# A Helical Minibinder for an Acidic PepSY Surface

An acidic protein surface poses a particular chemical problem. Its carboxylates are well hydrated, and a binder must repay the cost of displacing that water with suitably placed partners. Here the surface belonged to a PepSY domain-containing protein from Actinomycetes, and the site was formed largely by strands rich in aspartate and glutamate. All structures and effects described below were computed, and none was confirmed by experiment.

Target sequence: MTSSPGGTTSGGTPTSTPTSTSAAPSSGVPQGVANAVAALQTAAAAVPNGQPFDLERDTYQGQRVWDIKVASNGNQFNLYVSEDGSTVVSQEQDATPDDDVQKLQSAQISAVEAVERVAREHGGTLKEMEIDSTDDGTVVWQVEIAQSDGSEVEVDLNASTGEVVQTSGD

Starting binder, 63 residues: NILYIIAYIILKIMIILLKIRIEILKLGPQTEENRRKIKRYKKRRHFNRKLLTKVRRKIAKQQ

The predicted pose of the binder on its target:
């Protein structure tokens, strides 16, 4: 019986390697959130079974970054991703995961899908987003966008159905 | 309800003060102790932002 050299090889362990993402803009992604969507996708790829659940703007070593929390198999990782969304510039495991990690069990709509839906409806740029619960226990994606006139819109999307639960503006 | 408006203002002030402390630490030495302080203040700020969102939702429901 001949030995086949081609057996399934177990590749290396997932590492903090930036995922090479196509540079082409995603069709249908509103331009104002394209970098945030890229950053969420980069963060999701950086850890096993990554589910981003919190994103906000921040600075790191004098540069603008996306501060993203990602759930991975019940753990939490905190990532800084470059402003263009292409590169993980810092990654660490958080020894005290946010309670928000548990809320992902109710989410059928991803963070990326939530951001895209809100941006298609309202335009603008992404200020921050996170998974949250309303007082009645509904798990929502809370997405906050800044519009070109300086106003802010906060949209809560049902994390299971994607339907708008509430829209607030200033 | 005026109590929710007062709570909203207090929480906004607390969130701003925590942001200021974080930014001051970022300008200082990049020691491990200062990185731990930044993380701790970010968690406190996050908690207060969650409370602010709950208060904002209650104010919105009253309109």
């Amino acid at each position: 019986m001949t030995s086949s050299p081609g057996g399934t090889t177990s590749g290396g362990t997932p590492t903090s390697t930036p995922t090479s993402t196509s540079a082409a803009p995603s069709s249908g992604v509103p331009q104002g959130v394209a970098n945030a969507v890229a950053a969420l996708q980069t963060a999701a790829a950086a850890v096993p079974n990554g589910q981003p659940f919190d994103l906000e703007r921040d600075t790191y070593q004098g540069q603008r970054v996306w501060d993203i929390k990602v759930a991975s198999n019940g753990n939490q990782f905190n990532l800084y991703v470059s402003e263009d969304g292409s590169t993980v510039v810092s990654q660490e495991q958080d020894a005290t995961p946010d309670d928000d990690v548990q809320k992902l069990q109710s989410a059928q709509i991803s963070a990326v899908e939530a951001v895209e839906r809100v941006a298609r409806e309202h335009g603008g740029t992404l200020k921050e987003m996170e998974i949250d619960s309303t007082d009645d226990g509904t798990v929502v994606w809370q997405v906050e966008i800044a519009q070109s006139d300086g106003s802010e819109v906060e949209v809560d999307l049902n994390a299971s159905t994607g339907e708008v639960v509430q829209t607030s503006g200033d | 309800n005026i109590l929710y408006i007062i709570a909203y203002i207090i929480l906004k002030i607390m969130i701003i003060l925590l942001k200021i402390r974080i930014e001051i630490l970022k300008l200082g030495p990049q020691t491990e102790e200062n990185r731990r302080k930044i993380k701790r203040y970010k968690k406190r700020r996050h908690f207060n932002r969650k409370l602010l969102t709950k208060v904002r939702r209650k104010i919105a429901k009253q309109q």

The binder had two helices, with most contacts coming from the second. Each candidate was made from the best design so far, the incumbent, and compared with it. Mutated positions always belong to the binder.

## The second helix and its acidic partners

The first candidate carried T53→N, replacing a threonine that only grazed target D132, Q142 and E154. Predicted affinity rose, and this candidate became the incumbent. The asparagine hydrogen-bonded to target E130 and D132, probably because its amide reached carboxylates that the shorter threonine could not engage well. Elsewhere, binder K19 gained a salt bridge to target D58 and binder R49 one to target D54, although R49 also came near the like-charged target K69.

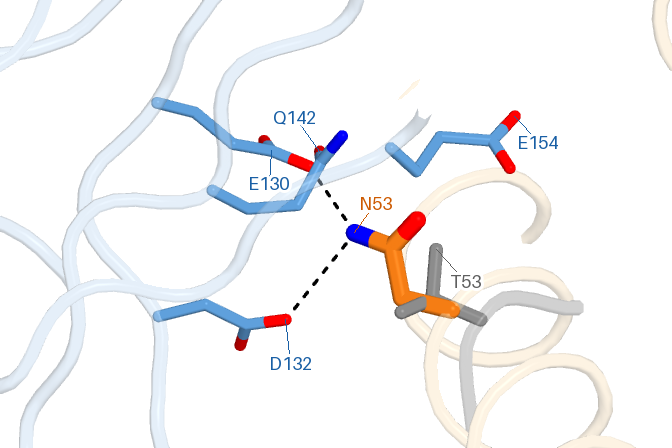
T53→N is shown with target E130, D132, Q142 and E154, with the old side chain in gray, the new one in orange and target residues in blue. Dashes in these pictures mark polar contacts in a single prediction; the text goes by what most predictions agree on, which may be fewer bonds.

K58→M removed a lysine that formed a salt bridge with target D135. The mutation was predicted to be very damaging. Methionine found no lasting partner, and the binder adopted a different pose, suggesting that the charge had helped secure this end of the helix.

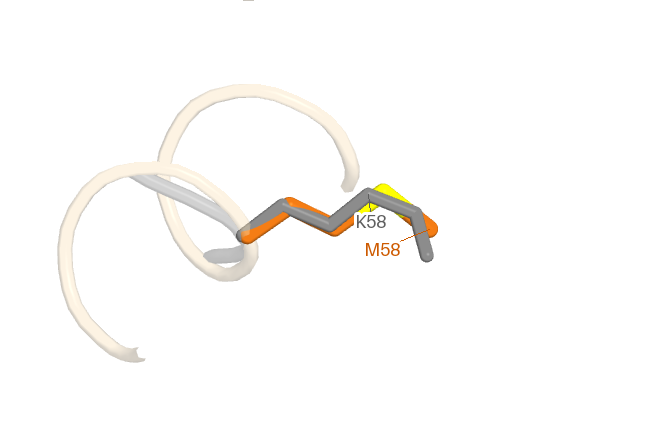
K58→M is shown with the old binder laid onto the new pose, with no target residue close enough to draw.

The next candidate combined K50→H, R57→H and A60→S. K50 had bridged target D100, E130 and D132 and hydrogen-bonded to the I131 backbone. R57 had bridged target D132 and D156, and both it and A60 lay against target Q166. Predicted affinity fell sharply, and no reliable binding arrangement emerged. Short, mostly uncharged histidines were plausibly poor substitutes for long cations, though the individual effects could not be separated.

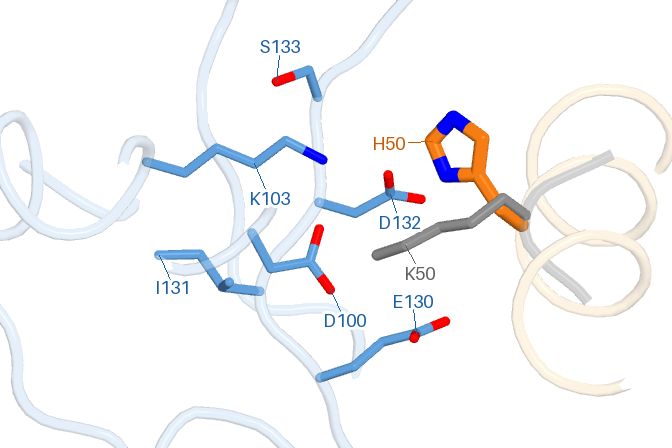
K50→H is shown on the earlier design's pose, among target D100, K103, E130, I131 and D132.

## The first helix near target D58

E23→A removed a glutamate that sat close to the like-charged target D58. This was predicted to be severely harmful, leaving the binder's placement uncertain. The contacts did not explain the result, since relieving a repulsion would ordinarily help.

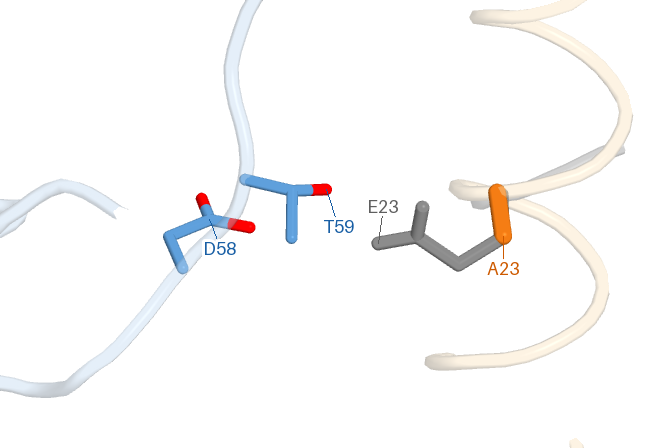
E23→A is shown on the earlier design's pose, beside target D58 and T59.

K19→R exchanged the lysine bridging target D58 for another cation. It was predicted to be tolerated, without displacing the incumbent. The arginine merely brushed target E56 and R57, so the lost bridge had probably contributed little.

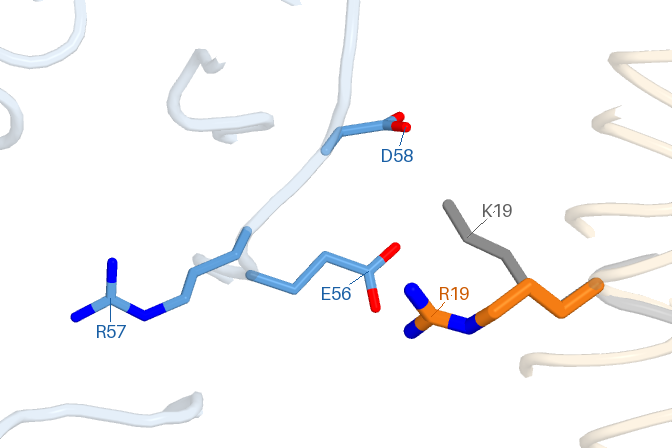
K19→R is shown near target E56, R57 and D58.

## Along the second helix

H46→D, N53→Q and R56→Y came together. H46 had hydrogen-bonded to target K69 and rested against D98, while N53 bonded to target E130 and D132. R56 had bridged target D156, lain against E154 and hydrogen-bonded to S168. Predicted affinity decreased greatly, and the pose shifted. The new aspartate paired with target K69 but approached D54, the glutamine bonded to target Q142 instead, and the tyrosine had no steady partner. Making the binder less positive may have cost more than the new pairings returned.

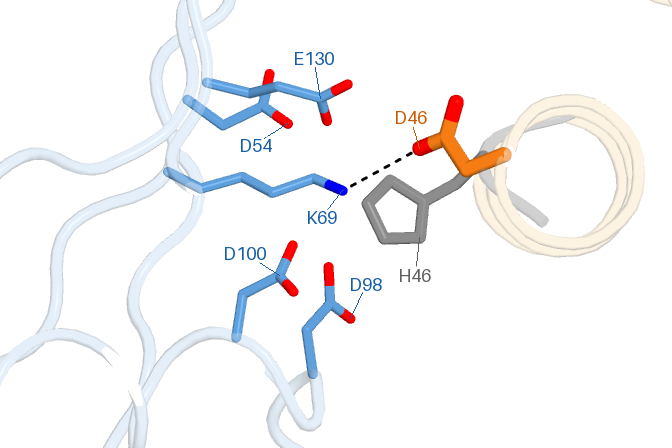
H46→D is shown among target D54, K69, D98, D100 and E130.

Another candidate combined K43→R, N53→K and K61→R. K43 had bridged target D94 and D98 and hydrogen-bonded to the side chain and backbone of T96. N53 had bonded to target E130 and D132, whereas K61 had no regular partner. The set was predicted to be strongly damaging. Binder R43 kept only the D94 bridge, K53 engaged target E130 and Q142, and R61 reached target D135. Added charge apparently did not compensate for the contacts given up.

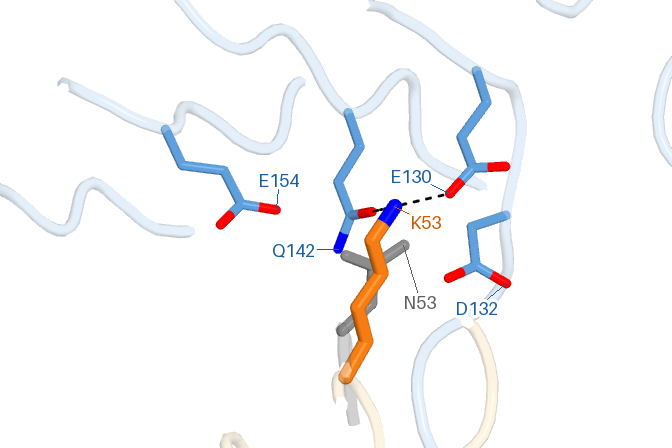
N53→K is shown with target E130, D132, Q142 and E154.

K43→R was then combined with K54→E and R57→Y. K43 had held the target's D94–D98 loop, K54 had lightly touched target S133 and D135, and R57 had bridged target D132 and D156. Predicted affinity fell steeply. The binder took a different pose in which none of the new residues made sustained contact. Removing positive charges while adding a negative one was a likely cause on so acidic a surface.

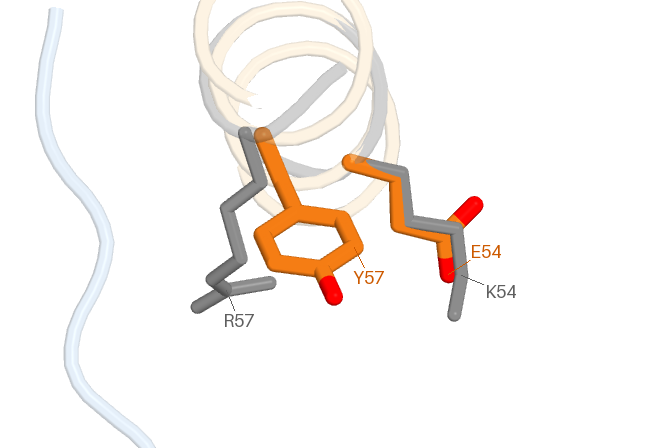
R57→Y and K54→E are shown with the old binder laid onto the new pose, with no target residue near enough to draw.

## Outlying positions and the contact face

N1→M, I24→R and F47→Y altered the amino terminus and a position in each helix, none in regular contact with the target. They were predicted to be harmless, and the incumbent stayed. The replacements also made no steady contact, which probably accounted for the indifference.

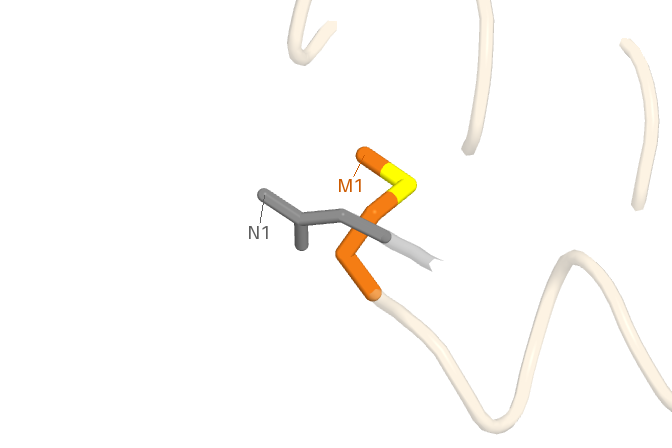
N1→M is shown, with no target residue within drawing range.

R56→K shortened the residue that met target E154, D156 and S168. Predicted affinity hardly changed, so the mutation was not kept. Lysine formed a salt bridge with target E154, suggesting that either cation could find a partner in this patch.

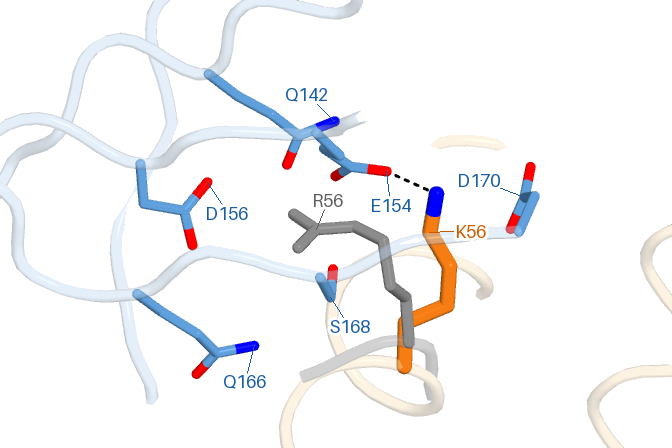
R56→K is shown near target E154, D156, Q166 and S168.

K43→R, now alone, replaced the lysine holding target D94, T96 and D98. It was predicted to be tolerated but offered no gain. Arginine retained only the D94 bridge, which perhaps sufficed. The large losses in the earlier combinations therefore seemed to require their other mutations.

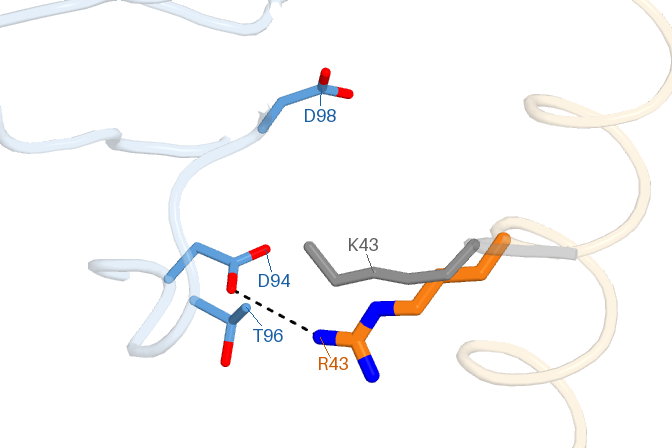
K43→R is shown beside target D94, T96 and D98.

N53→R put a long cation in place of the amide bonded to target E130 and D132. Predicted affinity decreased. Arginine bridged target E128 and E130 and bonded to Q142, but it lost D132, and binder H46 changed partners. A compact amide apparently fitted here better, even though arginine offered salt bridges.

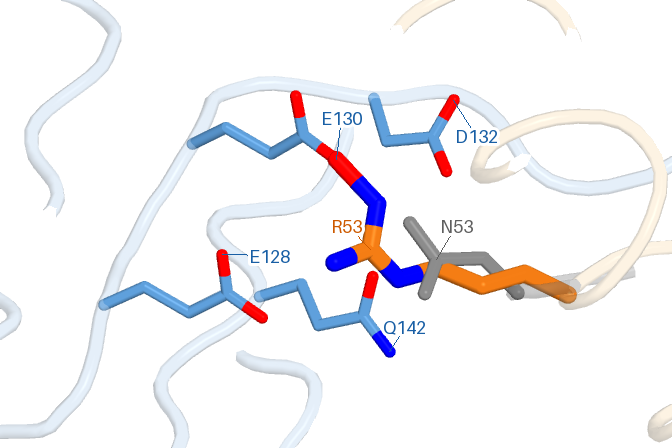
N53→R is shown with target E128, E130, D132 and Q142.

K12→V, R45→N and R56→K followed. K12 had no steady partner, R45 had bridged target E56, and R56 had met target E154, D156 and S168. The combination was predicted to be very harmful, and no dependable pose was found. Because R56→K had been tolerated alone, suspicion fell on the charges lost at 12 and 45, or on the combination itself.

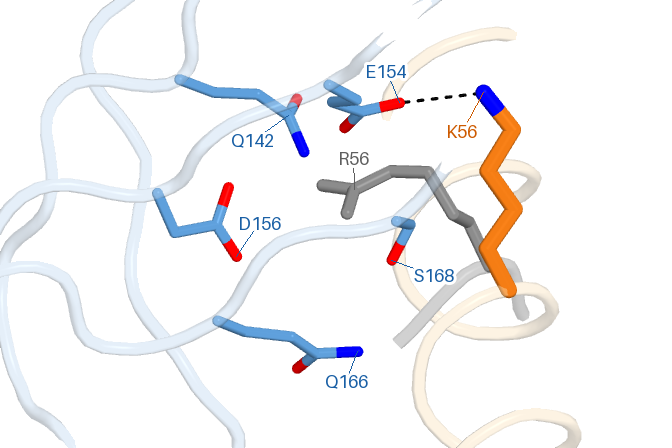
R56→K is shown among target Q142, E154, D156, Q166 and S168.

The next candidate carried R35→I, R45→K and N48→F. Of the old residues, only R45 had a lasting contact, its bridge to target E56. The set was predicted to be advantageous and became the incumbent. K45 preserved the bridge, the new hydrophobic residues made no steady target contact, and binder K19 lost its bridge to target D58. These contacts did not explain the gain. The binder's own fold may have benefited, but no single mutation could be credited.

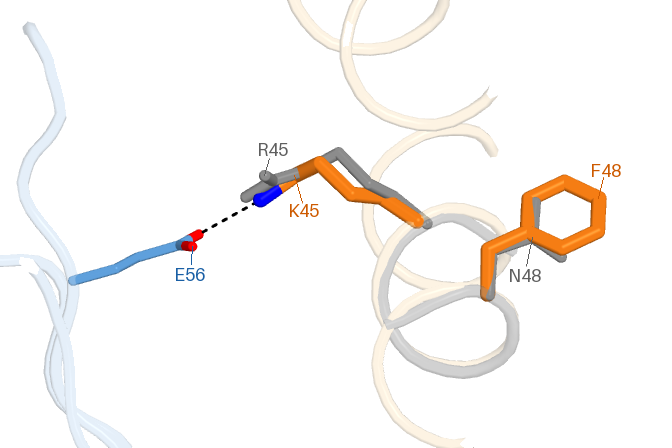
R45→K and N48→F are shown with target E56.

K12→R changed a first-helix lysine that now just reached target E152. Predicted affinity stayed about level, and the incumbent remained. Arginine made no persistent contact, consistent with a peripheral position.

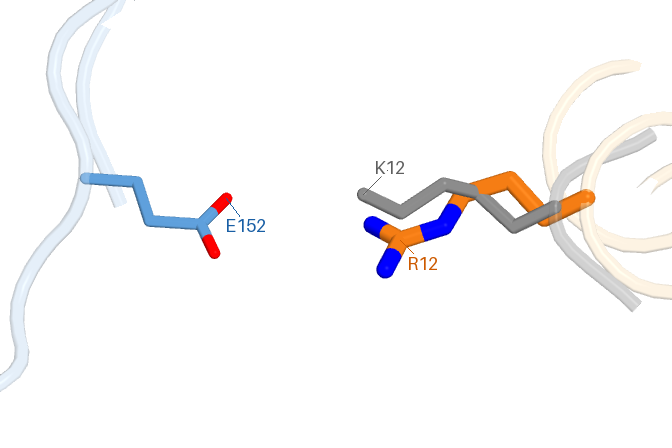
K12→R is shown near target E152.

## Salt bridges from both helices

R49→P replaced a mid-helix arginine that bridged target E128 and E130. The mutation was predicted to be highly damaging, and the complex could no longer be modelled with confidence. Proline carries no charge and lacks the backbone NH that a helix needs, so it probably harmed both pairing and shape.

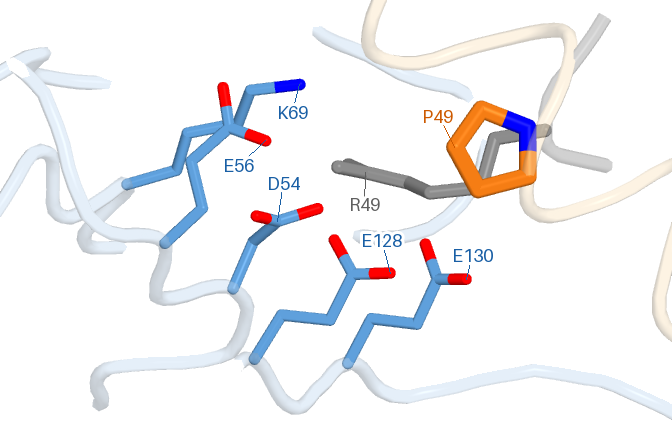
R49→P is shown on the earlier design's pose, near target D54, E56, K69, E128 and E130.

K42→W replaced a lysine that bridged target D58 and D67 and hydrogen-bonded to Y80. Predicted affinity fell. Tryptophan only skimmed target Y80, and its neutral ring presumably could not make up for the lost salt bridges.

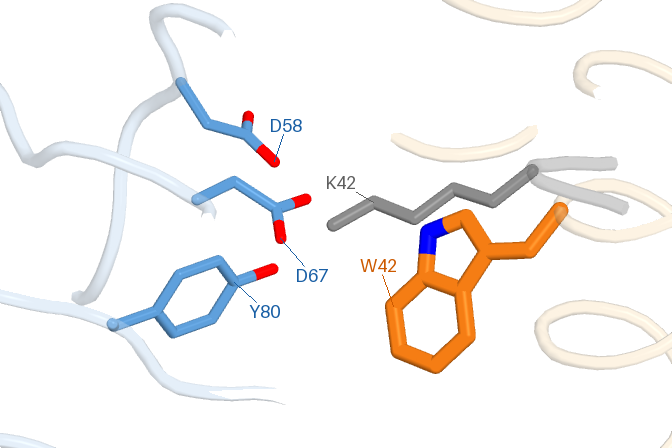
K42→W is shown with target D58, D67 and Y80.

K26→R altered the first-helix lysine that bridged target D58 and bonded to both the backbone and side chain of T59. This was predicted to be harmful. Arginine kept the bridge and backbone bond and reached target Y80, but it lost the T59 side-chain bond, and binder E23 also lost a hydrogen bond to T59. The larger group may have disturbed this small network.

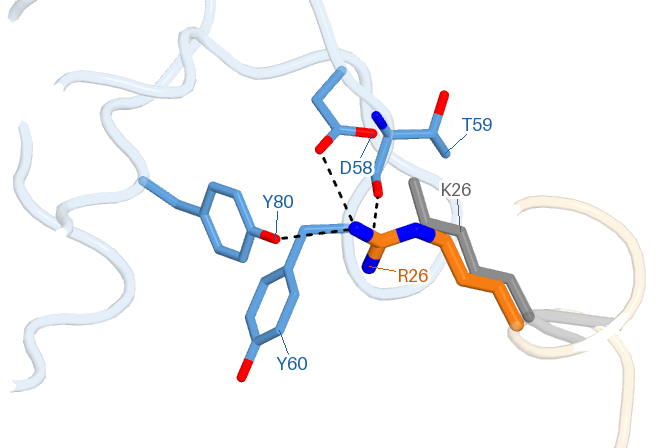
K26→R is shown with target D58, T59, Y60 and Y80.

K50→R, R56→Y and K58→M were introduced together. K50 had bridged target D100, E130 and D132, R56 had engaged target E154, D156 and S168, and K58 had bridged target D135. Predicted affinity decreased drastically, with no credible pose. K58→M had been very damaging alone and might have sufficed, so the effect of arginine at 50 remained unknown.

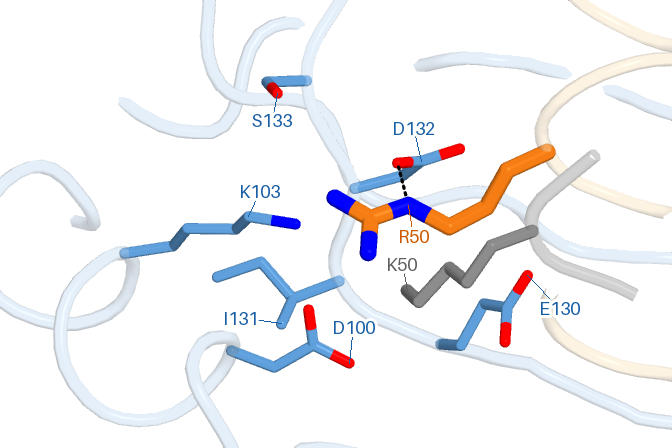
K50→R is shown among target D100, K103, E130, I131 and D132.

## The interface as a whole

The best design carried T53→N, R35→I, R45→K and N48→F. Its interface was modelled with confidence, and its predicted affinity was far above that of the starting binder.

Final sequence: NILYIIAYIILKIMIILLKIRIEILKLGPQTEENIRKIKRYKKRKHFFRKLLNKVRRKIAKQQ

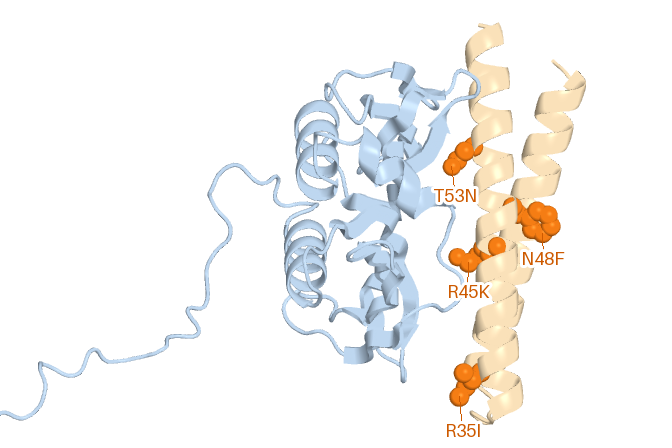
The final complex is shown with the target in pale blue, the binder in pale orange and the side chains that differ from the start as orange spheres.

The predictions favored a helix presenting long cations to the target's carboxylates. Single mutations supported binder K42 at target D58 and D67, K58 at target D135 and, less cleanly because proline also distorts helices, R49 at target E128 and E130. Binder K50 and R57 sat in the acidic cluster around target D132, but were changed only in combinations. Lysine or arginine appeared acceptable at binder positions 43, 45 and 56.

Other positions called for more specific chemistry. The predictions favored a compact, neutral asparagine at binder position 53, bonding to target E130 and D132. On the first helix they favored lysine over arginine at 26 and glutamate over alanine at 23, both beside target D58 and T59. They argued against neutralizing the second helix's bridging cations, placing proline within it, or assuming that more positive charge would always help.